Client: A glutamate sits on a loop of my target, a CoA-binding domain-containing protein from Candidatus Falkowbacteria, just ahead of a largely hydrophobic helix. How does my 87-residue minibinder meet it?

The target sequence is: MRLTKNKIVAVVGASADPEKYGNKILNTLKVKGVKVYPVNPKADCIGGLRVWHSLKELPEKPDIISIVVPPAVSLQIVEQAKELGFDNLWFQPGSFDEQVIKKAESLNLNIEIEACILVAAISL

The starting design is: SSELERKRRFREYAETMYPRVLRRIENIEEVLEKANDEERRMLGEAIEYYRRAAGNLDDERIFLDAVRRGDALWDRVKERLIERLLN

Modelled complex:
């Protein structure tokens, strides 16, 4: 799983708070020209981008789902991603635990848990 | 014995960590071009620690120490890269 400028990325846990990684990831991807969909159940707009309230609402299949939510929420996202046929999950540190990893692997999903997507984005 | 069992459990853990350690080296290599001289020196040290860990799957003390030291350097450089290149 590699981040390139032609990838479509959904950011689950996108945030308007500039101190949160959900904000930094979203804005960096946008500035680098990556097509990005912020996903947050409560917000309507972040950084001039329409916010989608769930993965199910997305207008197209993302190539990568950036996961920036706590492990308990990540478990739900893993199940939703499998159900929708979204195969590539990129976890921010702190967004997964052993249970999340085992769940994603049991569902035969592709996971990235060692790289930080923000670091990858700034290297574009 | 419990010592032998402890060694077996550690080896199993180290084997699960081995591909992750190699992935960290790959991730570092992807950002070397964006790193300044000081950051690049720190990244080189992190790679050396990760290579030491990868070569010592049977030695709990060496493996864990090397991973910890590699991670500390990598985390410091990640923070510097984010701060320097986003601002």

Consultant: The structures and binding outcomes I describe are all computed predictions, not measurements. That glutamate is E114. From binder helix 1, R20 and R24 form salt bridges with it, while R23 pairs with target E112. Binder helix 3 lies against the target's L118, V119 and I122.

Client: Binder K34, in helix 1, touches target S123. What does the change K34->Y do?

Consultant: Predicted binding is reduced, so the starting design remains the current lead. The variant has no reliable placement on the target, leaving no contacts to explain why.

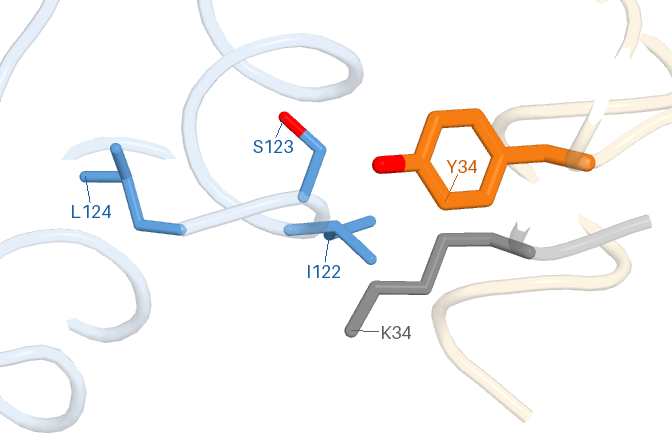
K34->Y is shown with the old side chain gray, the new one orange, and target I122, S123 and L124 blue. Throughout, dashed lines are the polar contacts of just the one model drawn; the description keeps to bonds found in a majority of the models.

Client: What about K34->T, at that same contact with target S123?

Consultant: Predicted binding is essentially unchanged, and lysine stays. Threonine still meets S123, and binder L86 picks up target L118. The S123 contact apparently needs no positive charge.

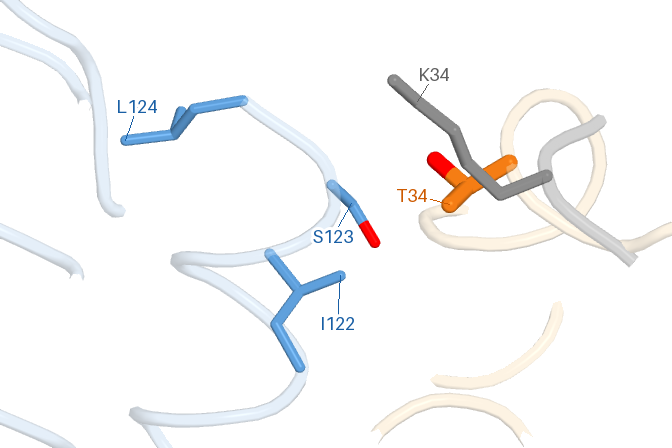
K34->T appears beside target I122, S123 and L124.

Client: In binder helix 3, L85 rests against target I122. How does L85->H fare?

Consultant: It outperforms the start in silico and becomes the current lead. Histidine keeps the I122 contact, while binder L86 shifts from target T28 to K24. A compact, partly polar ring may suit this edge of the hydrophobic patch.

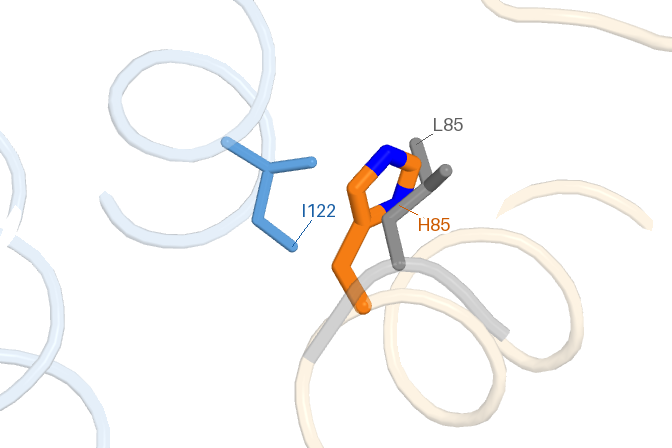
L85->H is shown next to target I122.

Client: Binder A54, in helix 2, has no lasting contact with the target. Does A54->I matter?

Consultant: The prediction is about the same, so alanine stays. Isoleucine doesn't engage the target either, probably because this position lies away from the interface.

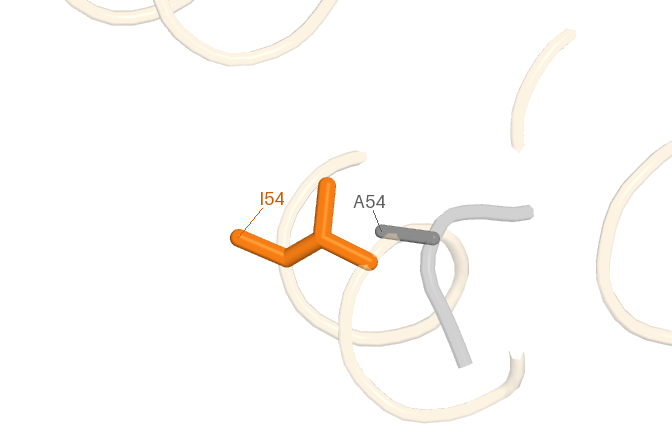
A54->I is shown with no target residue near enough to draw.

Client: Binder I82, in helix 3, nestles against target L118, V119 and I122. What happens with I82->S?

Consultant: Predicted binding is greatly reduced, and isoleucine is retained. No dependable complex emerges. Small, polar serine probably cannot cover those hydrophobic side chains.

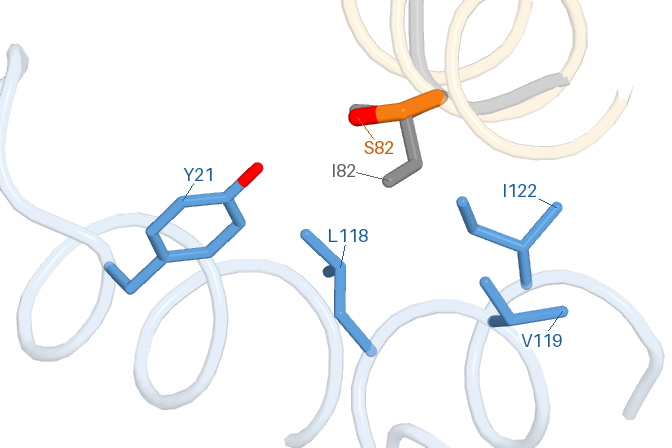
I82->S is overlaid on the earlier design's pose, with target Y21, L118, V119 and I122.

Client: Binder R20 lies along target I113 and E114, forming a salt bridge with the latter. And R20->T?

Consultant: That variant underperforms in silico and is set aside. Threonine touches E114 but loses the salt bridge and I113, and binder N27 comes away from target A115. Arginine's reach and charge both seem useful.

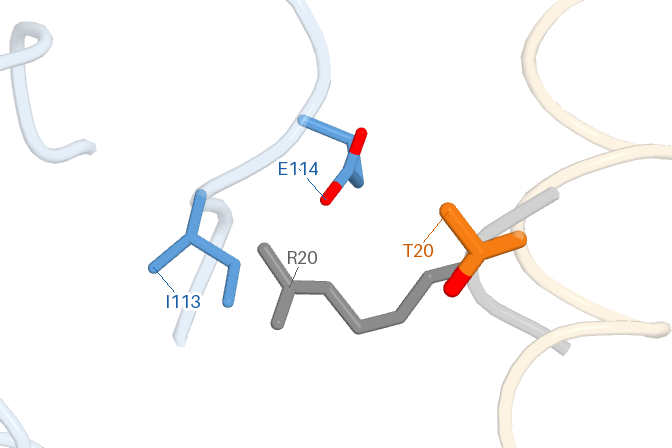
R20->T is shown facing target I113 and E114.

Client: Binder R24 also pairs with target E114. What comes of R24->F?

Consultant: Predicted binding falls sharply, so R24 stays. The binder's placement becomes uncertain, plausibly because an uncharged ring cannot replace arginine as a partner for the carboxylate.

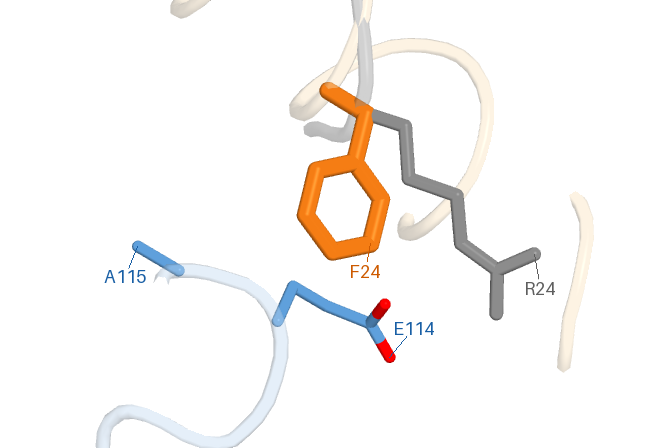
R24->F is superimposed on the earlier design's pose, near target E114 and A115.

Client: Binder H85 sits against target I122. How does H85->R compare?

Consultant: It underperforms the current lead by a wide margin in silico, and histidine is kept. No convincing bound arrangement appears. Since leucine and histidine both fit here, arginine's length and full charge may be a poor match for I122.

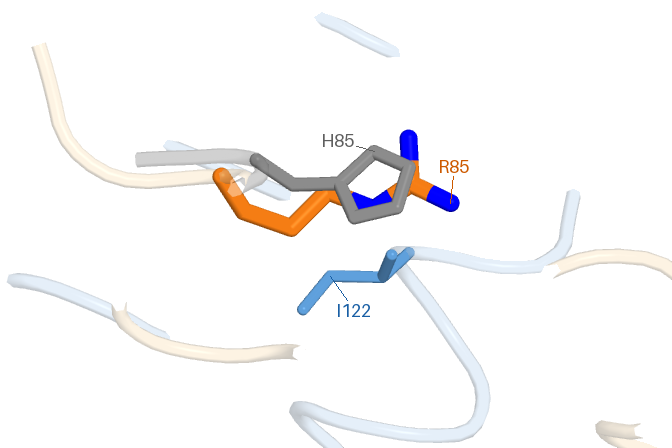
H85->R is laid over the earlier design's pose, beside target I122.

Client: Binder K78, in helix 3, leans on target V119. What does K78->Y give?

Consultant: A large drop in predicted binding, so lysine remains. The variant finds no clear position on the target. Lysine's slim, flexible chain may fit where a rigid ring cannot.

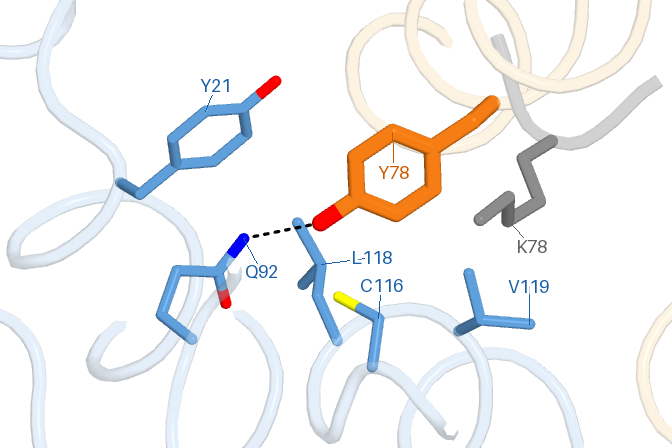
K78->Y is shown among target Y21, Q92, C116, L118 and V119.

Client: Binder K34 still touches target S123. What does K34->Y do in the current lead?

Consultant: Predicted binding is greatly improved, making this variant the current lead. Tyrosine contacts target I122 as well as S123. Binder L86 trades target K24 for T28, L118 and I122, while binder I82 loses I122. The same change hurt the starting design, and only L85->H separates the two backgrounds. Perhaps histidine lets the helices settle so that the ring can lie against the target.

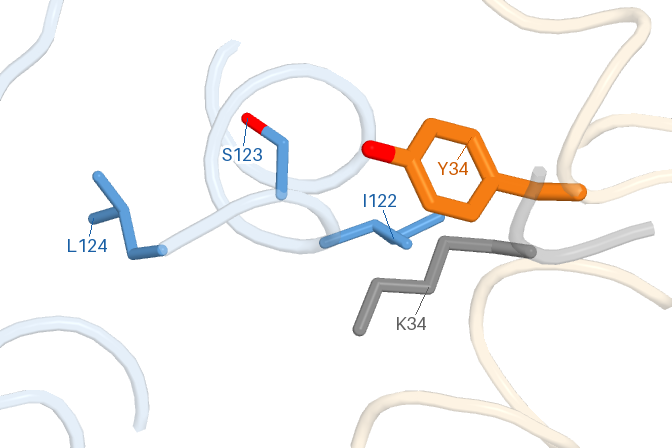
K34->Y is shown alongside target I122, S123 and L124.

Client: Binder G70, in helix 3, makes no consistent target contact. What about G70->A?

Consultant: Predicted binding hardly moves, and glycine stays. Alanine makes no steady contact either. It generally favors helices more than glycine does, but no benefit shows here.

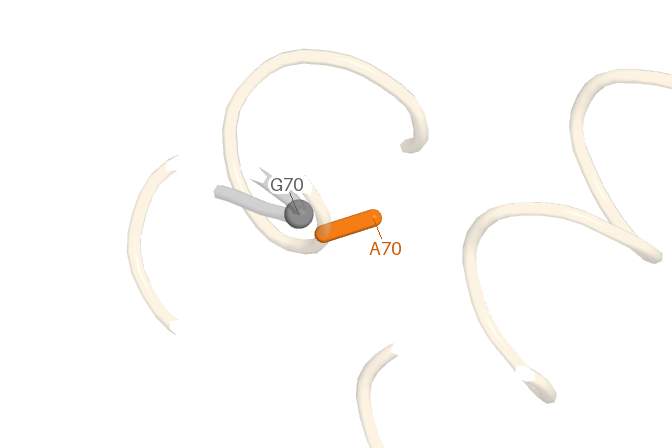
G70->A is shown with no target residue in drawing range.

Client: Binder R68, on that helix, also lacks a regular target partner. How does R68->K do?

Consultant: It is about level with the current lead in silico and isn't adopted. Lysine keeps the charge and likewise stays off the target, so the interface probably sees little difference.

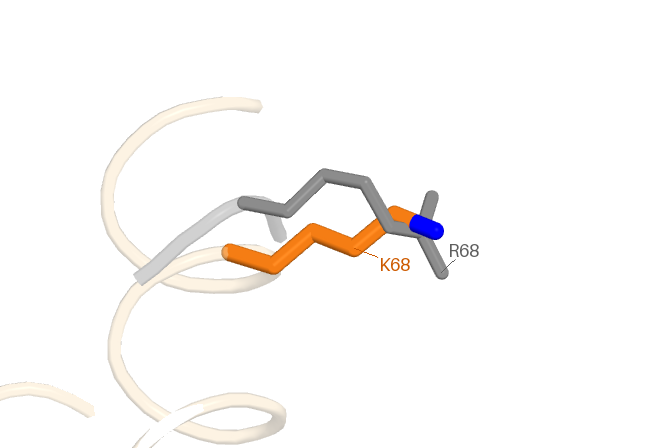
R68->K appears without target residues, none being close enough.

Client: Back at binder R20, with its I113 contact and E114 salt bridge, what follows from R20->N?

Consultant: Predicted binding is much reduced, and arginine stays. There is no trustworthy bound structure. Asparagine is short and neutral, so it presumably forfeits the salt bridge, though that doesn't explain why it fares worse than threonine.

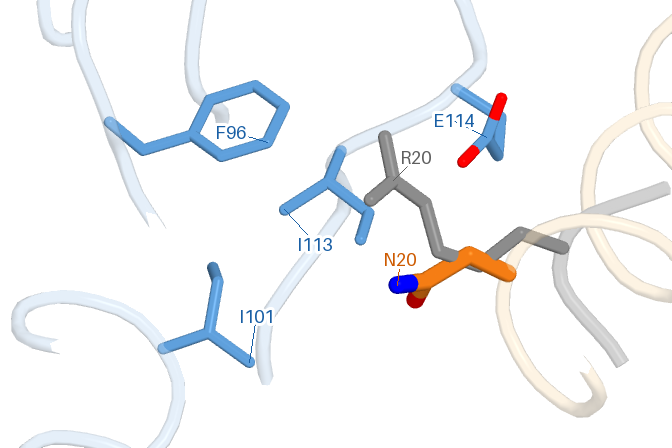
R20->N is shown near target F96, I101, I113 and E114.

Client: Binder I82 now touches target L118 and V119. What is the effect of I82->Y?

Consultant: The variant underperforms badly in silico and is dropped. Its docking is unresolved. Tyrosine may be too bulky for this spot, and it brings a hydroxyl to a nonpolar surface.

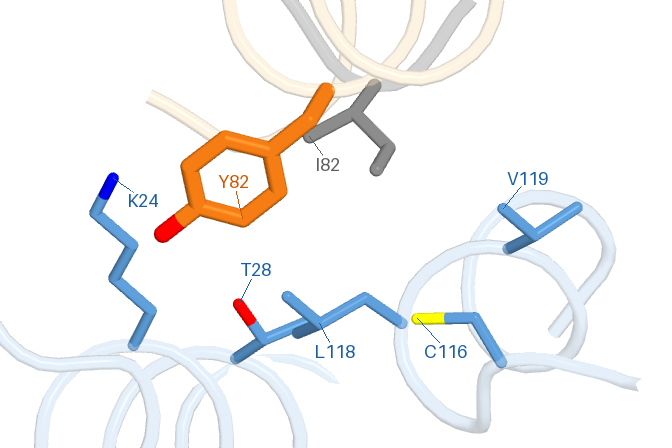
I82->Y appears with target K24, T28, C116, L118 and V119.

Client: Binder N27, in helix 1, contacts target A115. Where does N27->F leave things?

Consultant: Predicted binding is improved, and this becomes the current lead. Phenylalanine spans target A115, C116, V119 and A120. Binder R24 gains a hydrogen bond to the E114 backbone, binder V31 meets V119, and binder K78 reaches C116. Meanwhile, binder Y34 loses target I122 and binder I82 loses V119. The ring likely covers a nonpolar patch that asparagine leaves mostly open.

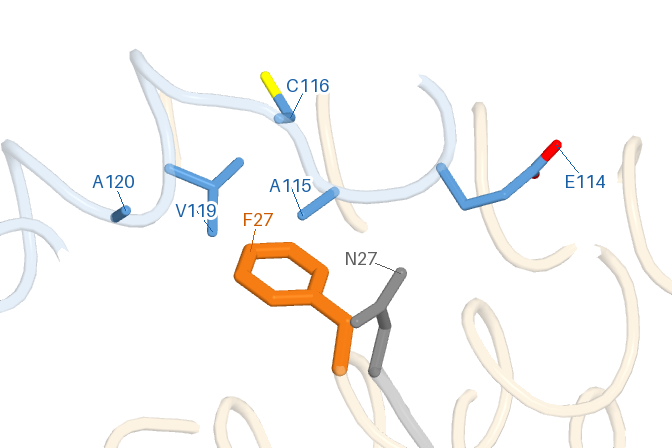
N27->F is shown against target E114, A115, C116, V119 and A120.

Client: Binder Y34 now rests on target S123. Does Y34->F make a difference?

Consultant: Predicted binding is effectively unchanged, so tyrosine carries forward. Phenylalanine keeps the S123 contact, suggesting that the hydroxyl contributes little.

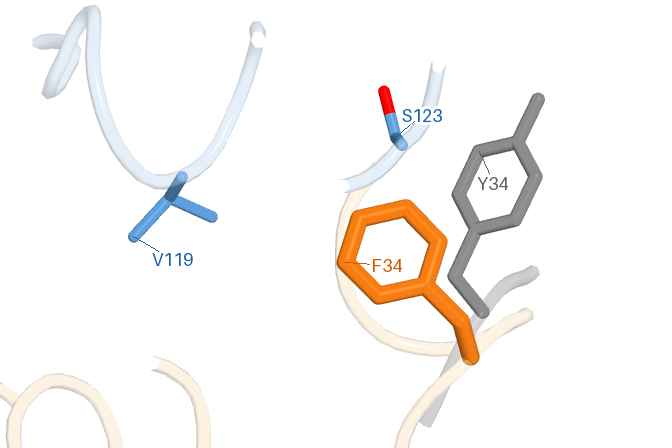
Y34->F is shown beside target V119 and S123.

Client: Binder R20 still meets target I113 and pairs with E114. What about R20->W?

Consultant: It underperforms heavily in silico, leaving the current lead in place. No well-defined complex results. Tryptophan cannot supply the salt bridge, and its broad ring may be hard to accommodate.

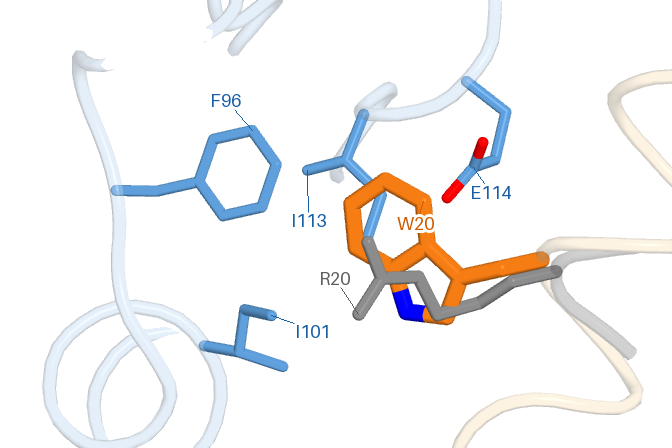
R20->W is overlaid on the earlier design's pose, with target F96, I101, I113 and E114.

Client: And R20->F, replacing the same arginine at target I113 and E114?

Consultant: Predicted binding is reduced, so arginine is kept. Phenylalanine touches target I101, I111, I113 and E114. Binder E12 forms a salt bridge with target K102, binder Y13 and M17 reach target E98 and I101 respectively, and binder I82 loses target Y21. The added contacts apparently fail to make up for the lost charge pairing with E114.

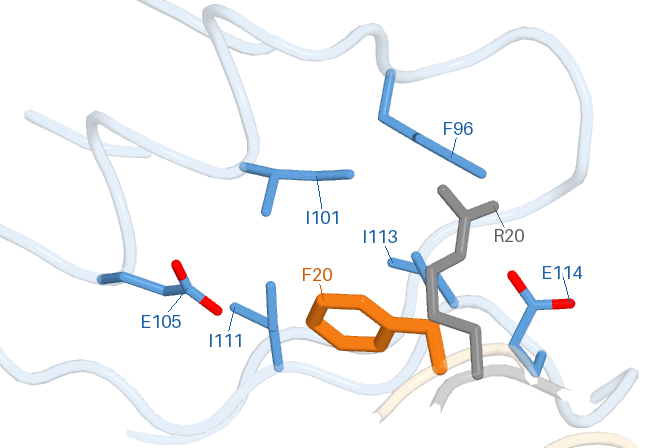
R20->F appears among target F96, I101, E105, I111, I113 and E114.

Client: In the current lead, binder I82 sits against target Y21, L118 and I122. How does I82->W turn out?

Consultant: Predicted binding drops steeply, and isoleucine stays. The variant cannot be placed with any certainty. Taken with serine and tyrosine, this suggests that the spot needs a hydrophobic side chain of moderate size.

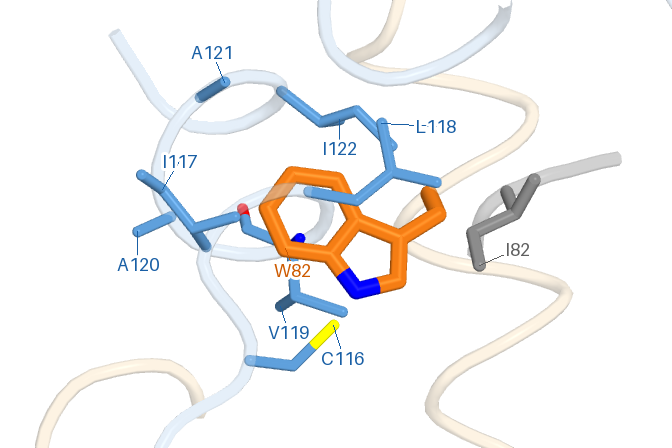
I82->W is superimposed on the earlier design's pose, beside target residues C116 through I122.

Client: Which design is best overall?

Consultant: The one carrying L85->H, K34->Y and N27->F. It far outperforms the start in silico, and its interface is predicted with confidence.

Its sequence is: SSELERKRRFREYAETMYPRVLRRIEFIEEVLEYANDEERRMLGEAIEYYRRAAGNLDDERIFLDAVRRGDALWDRVKERLIERHLN

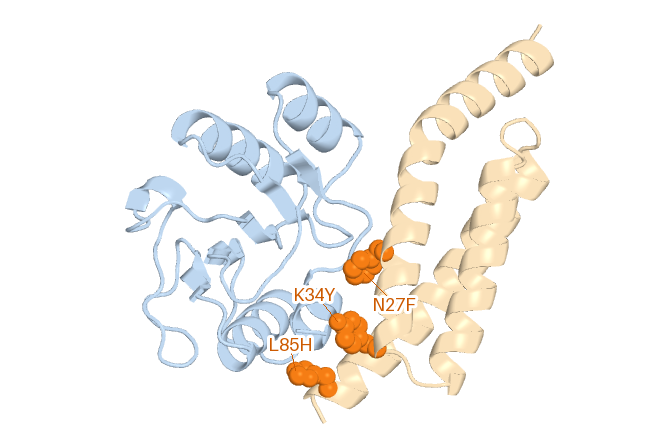
The whole final complex is shown with the target pale blue, the binder pale orange, and side chains that differ from the start as orange spheres.

Client: So what does this target want from a binder?

Consultant: The predictions favor positive charge at its acidic loop and well-fitted nonpolar surface along the adjoining helix. At the loop, binder R20 and R24 pair with target E114, and every replacement tried for either reduces predicted binding, even one that adds contacts. Binder R23 pairs with target E112, though no variant tests it.

Along the target helix, they favor phenylalanine at binder position 27, over A115, C116, V119 and A120. An aromatic ring also suits position 34, near S123, although tyrosine helps there only once H85 is present, so a change can depend on its background. On binder helix 3, the preferred residues are flexible lysine at 78, medium-sized hydrophobic isoleucine at 82, and compact histidine at 85.

The predictions argue against neutral replacements for the arginines at 20 and 24, tyrosine at 78, a small polar or large aromatic residue at 82, and arginine at 85. The changes away from the interface, at 54, 68 and 70, leave predicted binding about where it is.